Mutating a nanobody against a Microgenomates nucleotidyltransferase

The target is a nucleotidyltransferase from the Microgenomates group, or possibly one domain of it: MTYVDRLTELKKALGRLKEAIPEVQNQLEKDGAIQRFEFVFELVWKTLKDYAEDRGRFDGASPKDAFRVAADLGLIDNPLIWFDFLKNRNEATHLYNEQKAEEIFLQIPDFIVSVENLISKISKA

The starting nanobody, numbered sequentially along its chain, is: QVQLQESGGGLVQAGGSLRLSCKASGITSRILLTTWYRQAPGKERELVALIKSDGTTYTVDSVKGRFTISRDNVQNTVYLEMNNLKPEDTAVYYCNALVRGKSPQYWGQGTQVTVSS

Co-folded model of the target and the binder:
């Protein structure tokens, strides 16, 4: 799959996450938004992996490797923010903890802005 | 319960400036995040800028450098300073507060911004 094809999937998934966030009213909807966050996160780092591979710049195996290369390529400003998103994605598999779910949900708007800015930079590159 | 009141919208010529206000009342110590959204006719609501309780801000690239979000903790008011306005910025602007607890968010009623050429 080319990074362009994965970028198309990423835009669709981001759209679905963006639709959900304003509508969240209860814990069930919050959990659903967190699952959409997880899916978007996977598409982000895999898009970056595919982009970097196209340029001979990716020889890693992890999301952190993808974010470091993306920073080197000028696609993201600060990989540390993306490491925080990775931490939240890893913790999302434990949704039975209501406090953790709240912490993850709080960061989803930050994540949406960050992904939109990334997509803008990929599109201009 | 948190209540949000937007103000500061109006008609402005391209290149002009407006300052939107989102005044919060009620149990305001529970607000974790304040976000400005906008919705143009026939379009989906889109996130514009946000400010977290720790003062950290995020702004979408399409308005970065033109829009600035800030907060006055004494007056419980979040501002969106909009400069160099373009017709594309025409929309209803809504503020949203993400609140600690089981009912996570509250909306203002919106304020119209119209930018004429």

All structures and effects on binding described here are predicted by a computer model, and none is measured.

Binder L50, in CDR2, rests against P109 on a target helix. What does L50T do? The mutation is predicted to be severely damaging, and the starting design remains the parent sequence. The model cannot place the variant reliably, so its contacts are unknown. Threonine is shorter and carries a hydroxyl, which probably makes it a poor cover for the nonpolar proline ring.

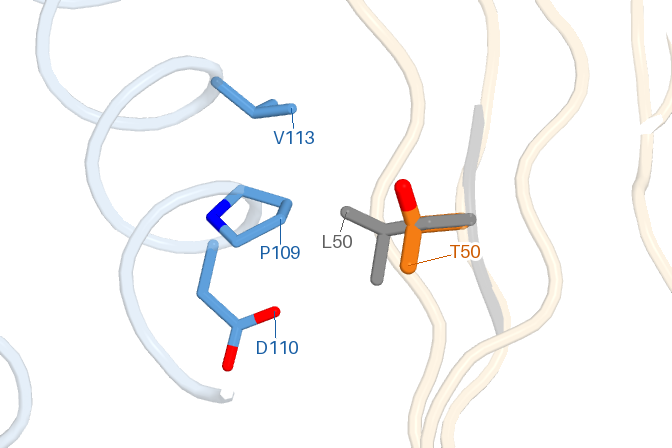
L50T, overlaid on the parent's pose near target P109, D110 and V113, with the old side chain gray, the new one orange and target residues blue. Here and below, any dashes link polar atoms that lie close in one sampled model; some don't hold up in repeat predictions, and the text doesn't count them.

In CDR1, binder L32 touches target L106. How does the polar replacement L32N fare? It is superior by the score and joins the parent sequence. N32 still meets L106, while CDR3 gains contacts: L98 with target P109, R100 with target L106, and a backbone hydrogen bond from G101 to target K30. The benefit may therefore be indirect, with asparagine letting the neighboring loop settle more closely.

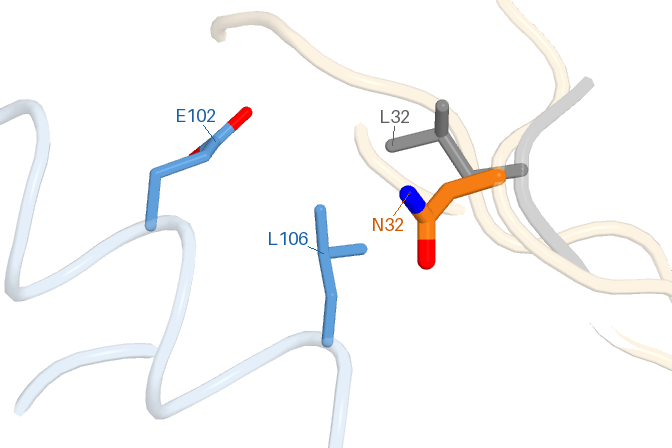
L32N beside target E102 and L106.

Binder R100 now lies against target E102 and L106, and the backbone of G101 hydrogen-bonds to target K30 and E102. What happens when R100Q and G101S change both CDR3 residues? The pair is far inferior by the score and is dropped. No trustworthy pose emerges. Losing a positive charge near E102 could matter, as could losing glycine's flexibility, but this step cannot separate them.

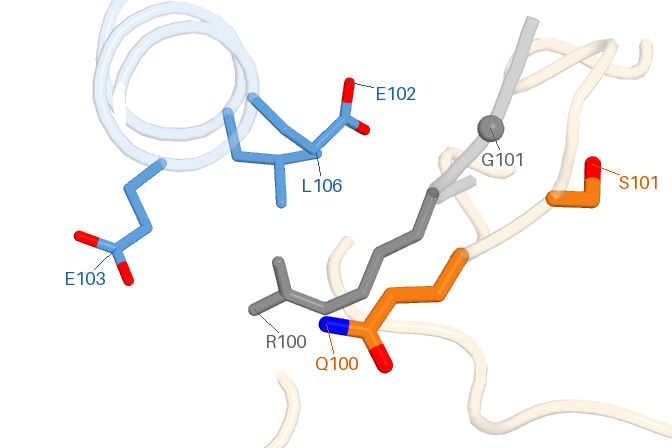
R100Q and G101S near target E102, E103 and L106.

Further along CDR3, S103 only grazes target Q25. What comes of lengthening it with S103Q? The change is predicted to be damaging, so serine stays. Q103 finds no lasting partner on the target. The contacts explain little here, though a small residue may suit the loop's shape better.

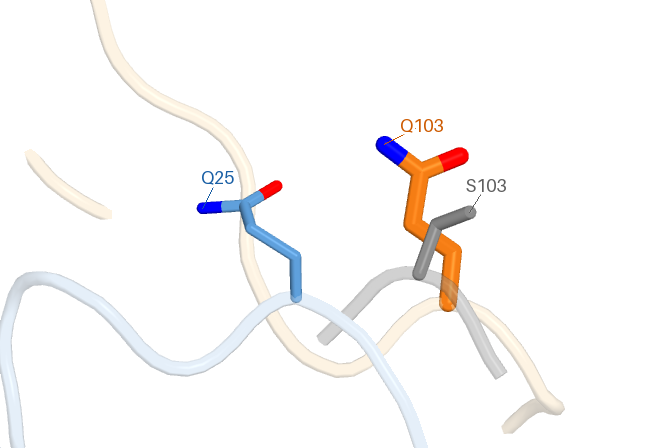
S103Q near target Q25.

What if G101D alone replaces the binder glycine that bonds to target K30 and E102? The model predicts heavy damage, and the parent sequence stands. D101 holds no consistent contact, and binder P104 loses touch with K30. Aspartate restricts the backbone and brings a negative charge toward E102, and either could unseat the loop.

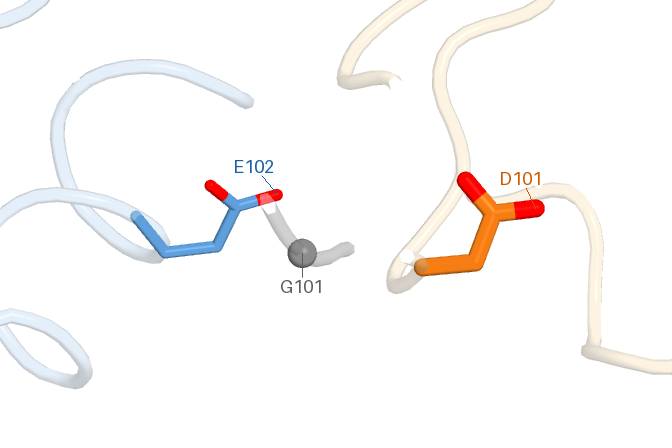
G101D near target E102.

How does the uncharged G101Q do at that same site between target K30 and E102? By the score it is inferior, and it is set aside. Q101 keeps only the backbone bond to E102. Binder T59 also loses its backbone bond to target N117, and P104 leaves target V24. Since glutamine is neutral, charge repulsion seems unlikely to be the whole difficulty at this position.

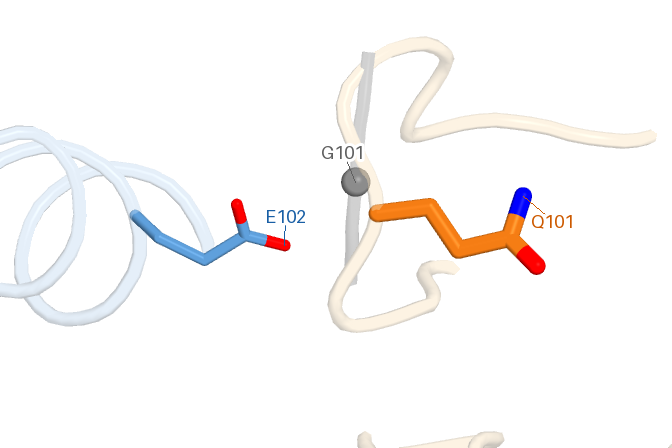
G101Q beside target E102.

G101Y puts an aromatic ring on the same binder position, where glycine bonds through its backbone alone. What is the effect? It is predicted to be damaging and is not kept. Yet Y101 retains both backbone bonds, touches target Q27, K30, I34, A101, E102 and F105, and hydrogen-bonds to target D31. Binder K102 even gains a salt bridge with target E98. Meanwhile, binder L98, R100 and P104 lose their contacts with target P109, L106 and V24, respectively. Accommodating the ring apparently shifts CDR3, at a cost the new contacts do not repay.

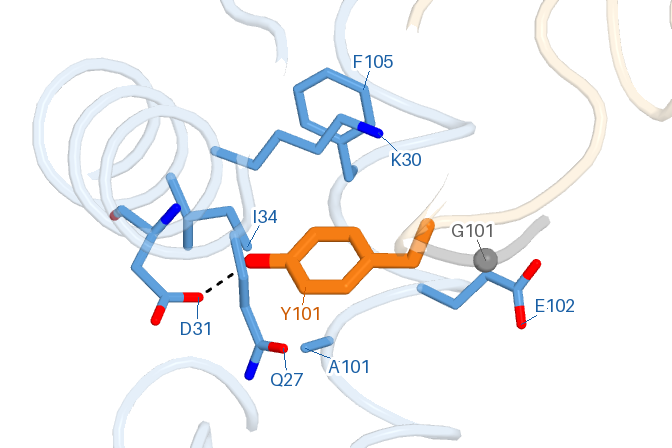
G101Y among target Q27, K30, D31, I34, A101, E102 and F105.

Binder K102, in CDR3, brushes the target loop residues Q25 and N26. Where does K102H leave the design? It comes out inferior by the score, so lysine remains. H102 sits loosely by target K30 and E102. Binder E44 gains contact with target E19, but T59, V60 and L98 lose their holds on target N117, V113 and P109. A lightly engaged residue may thus influence how the whole binder sits.

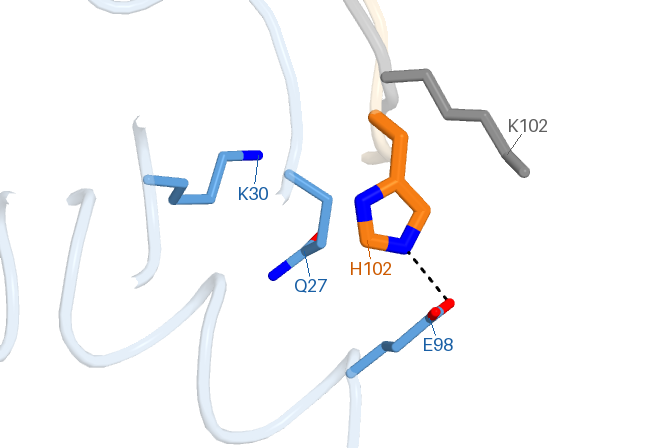
K102H near target Q27, K30 and E98.

In CDR2, Y58 lies across target D110 and V113. What follows from combining Y58W with K102Q, at the lysine near target Q25 and N26? Together they are predicted to be strongly damaging, and neither is retained. W58 touches only V113, and Q102 just reaches target K30. CDR3 picks up contacts with Q25 and N26, but binder T59 and D61 lose their backbone bonds to N117, and V60 leaves V113. The larger ring may pry this stretch off the helix, although the two mutations cannot be judged separately.

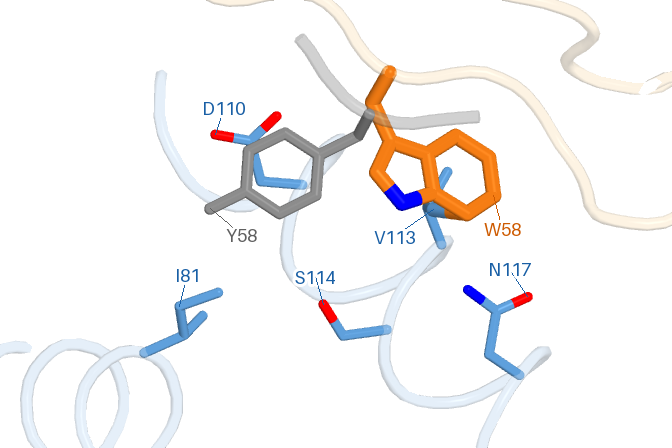
Y58W near target I81, D110, V113, S114 and N117.

Binder L50 currently contacts target P109 and D110, while T59 bonds to target N117 through its backbone. What do L50I and T59G do together in CDR2? The combination is predicted to be advantageous, and both enter the parent sequence. I50 rests on P109, and G59 preserves the N117 bond, which needs no side chain. Isoleucine branches like threonine but is wholly nonpolar, consistent with a need for hydrophobic bulk at position 50. Either mutation, or both, could account for the gain.

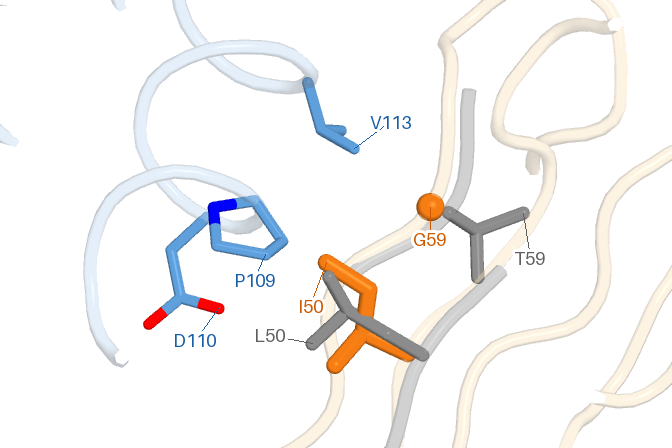
L50I and T59G, shown with target P109, D110 and V113.

In this new parent sequence, G101 still bonds to target K30 and E102. How does G101T compare? The variant is inferior by the score and is discarded. T101 makes only faint contact with the two residues, although binder P104 now reaches target F105. Threonine plausibly resists the backbone shape that glycine adopts.

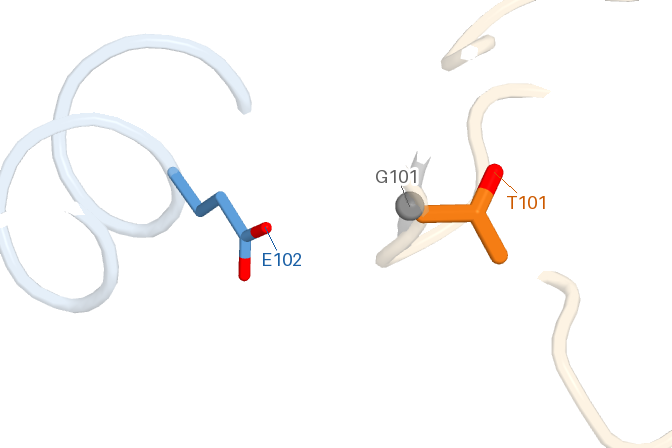
G101T near target E102.

The next step pairs Y58D, at the binder tyrosine against target D110, with G101E, at the glycine bonded to K30 and E102. How do two acidic residues fare? The prediction is that they are damaging, and the parent sequence is unchanged. D58 touches V113 but sits close to the like-charged D110, and E101 keeps only the E102 backbone bond. Among other shifts, binder K52 loses its packing against D110. Repulsion and a constrained CDR3 are both plausible causes, with neither isolated.

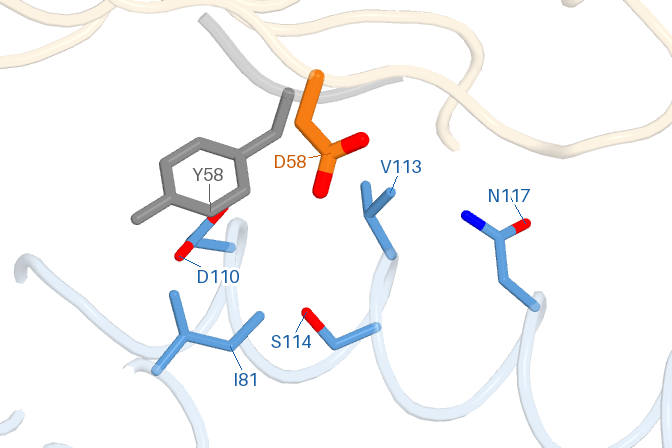
Y58D near target I81, D110, V113, S114 and N117.

Binder T35, in CDR1, has no persistent contact with the target. What does T35L change? The score rates it superior, and leucine is carried forward. L35 reaches target P109, and framework Y37 gains contact with target P22, while L98 gives up target F105. The longer, nonpolar side chain probably fills space beside the proline that threonine leaves empty.

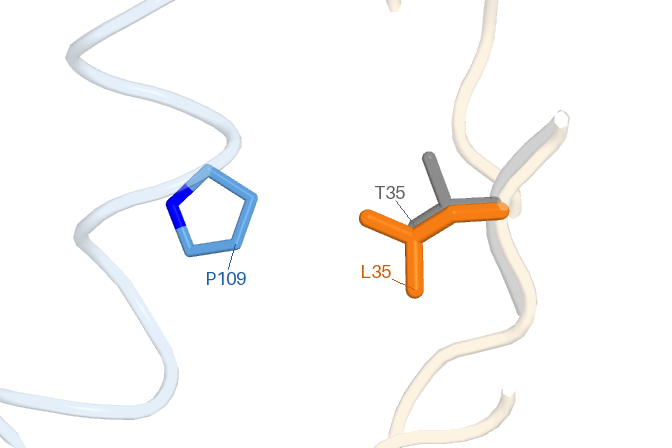
T35L beside target P109.

With L50I, T59G and T35L now in place, what does G101D do to the glycine that bonds to target K30 and E102? It is again predicted to be damaging, though less drastically, and glycine stays. D101 retains the backbone bond to E102, but both it and binder P104 lose K30. The updated interface may cushion the change without removing the preference for glycine.

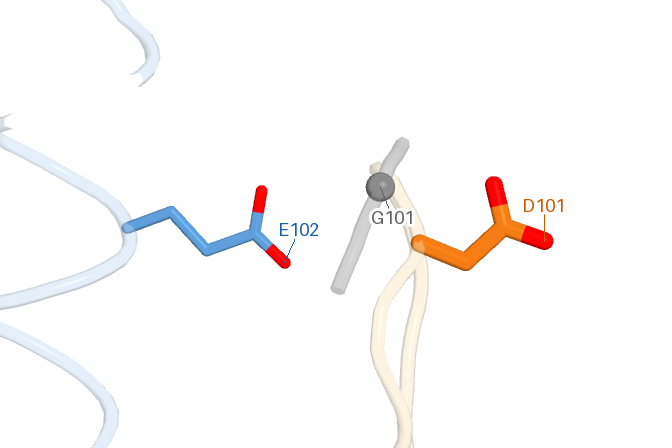
G101D in the updated binder, near target E102.

L98, in the binder's CDR3, sits against target L106 and P109. What is the result of L98M? It is predicted to be tolerated, with about the same score, and the parent sequence keeps leucine. M98 holds both contacts and adds target F105. This patch seems to accept either hydrophobic side chain, with no evident reward for the extra reach.

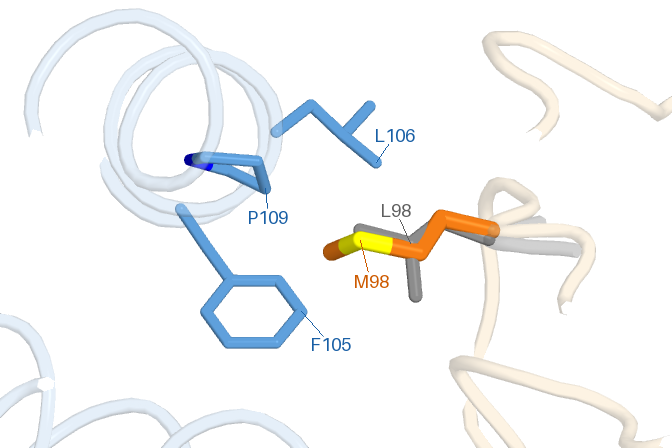
M98 replacing leucine in L98M, beside target F105, L106 and P109.

What happens when L35R replaces the binder leucine lying on target P109? The variant is markedly inferior by the score and is dropped. The model settles on no dependable arrangement for the complex. A long, charged side chain is probably hard to bury in the nonpolar space that leucine fills.

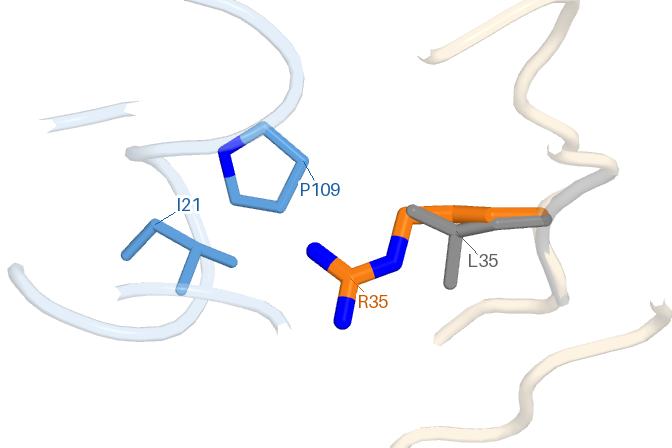
L35R, overlaid on the parent's pose near target I21 and P109.

Binder Y58 covers target D110 and V113, and L98 covers target L106 and P109. How does Y58R combined with L98M perform? Predicted damage is large, so the parent sequence holds. The binder adopts a different pose, with R58 on target L106 and M98 on target I21 and P109. Because L98M alone is tolerated, suspicion falls on Y58R or on its combination with methionine. Arginine might seem a natural partner for D110, but it forms no such salt bridge here.

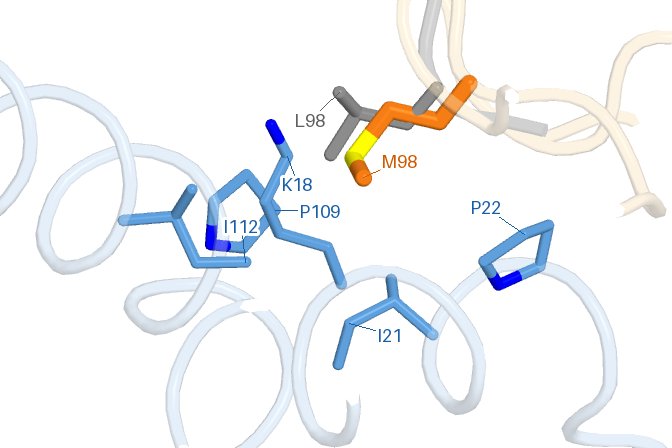
L98M near target K18, I21, P22, P109 and I112, with the parent binder overlaid on the new pose.

In CDR1, L33 contacts target L106 and P109. What does the bulkier L33Y bring? It is predicted to be highly damaging, and leucine is retained. Y33 hydrogen-bonds to the L106 backbone and to D110 and lies against both, but it no longer touches P109. Binder G59 also loses its bond to target N117. The new polar contacts probably come at the price of a snug fit around the proline.

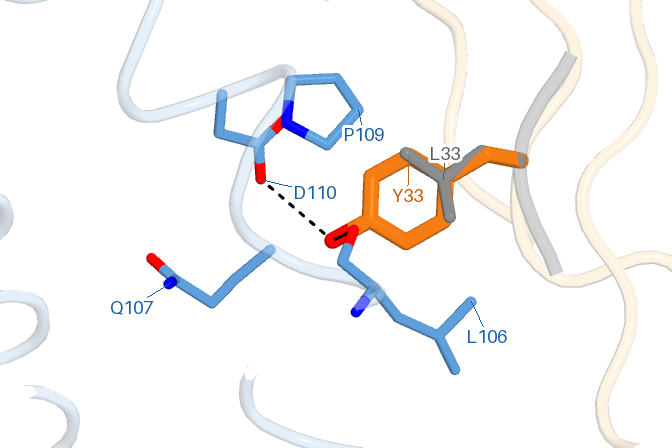
L33Y near target L106, Q107, P109 and D110.

The best design carries L32N, T35L, L50I and T59G, has a confidently modelled interface, and is far superior to the start by the score: QVQLQESGGGLVQAGGSLRLSCKASGITSRINLTLWYRQAPGKERELVAIIKSDGTTYGVDSVKGRFTISRDNVQNTVYLEMNNLKPEDTAVYYCNALVRGKSPQYWGQGTQVTVSS

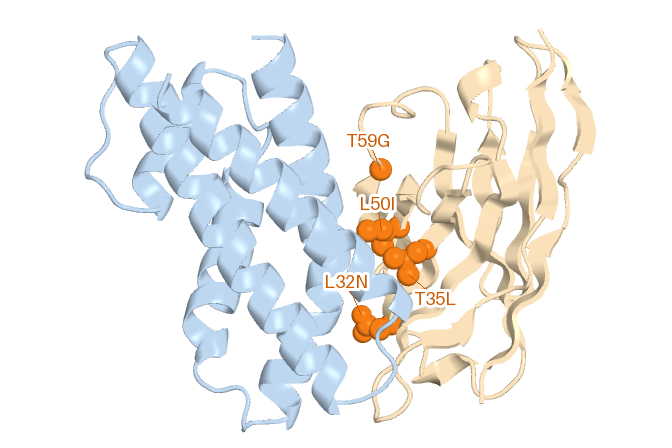
The final complex, with the target pale blue, the binder pale orange and the side chains that differ from the start as orange spheres.

For this target, the predictions favor nonpolar, aliphatic side chains around the helical surface formed by L106, P109 and V113. Binder L33, L35, L47, I50 and L98 all converge on P109, and methionine does about as well at 98. Nearby, asparagine is preferred to leucine at binder position 32. Along the same helix, binder Y58 covers D110 and V113, K52 forms a salt bridge with D110, and D61 and the backbone of G59 hydrogen-bond to N117. On the other side, binder Y37, Q105 and W107 meet target P22, with Q105 also bonding to the backbone there.

In CDR3, the predictions favor glycine at 101, bonded through its backbone to target K30 and E102, with R100, K102 and S103 left as they are. They disfavor every side chain tried at 101, as well as threonine at 50, arginine at 35 and tyrosine at 33. Tyrosine is also the safer choice at 58, although its replacements all come paired with another mutation. Above all, they argue against adding contacts that displace the existing packing on P109 or the backbone bonds to K30 and N117.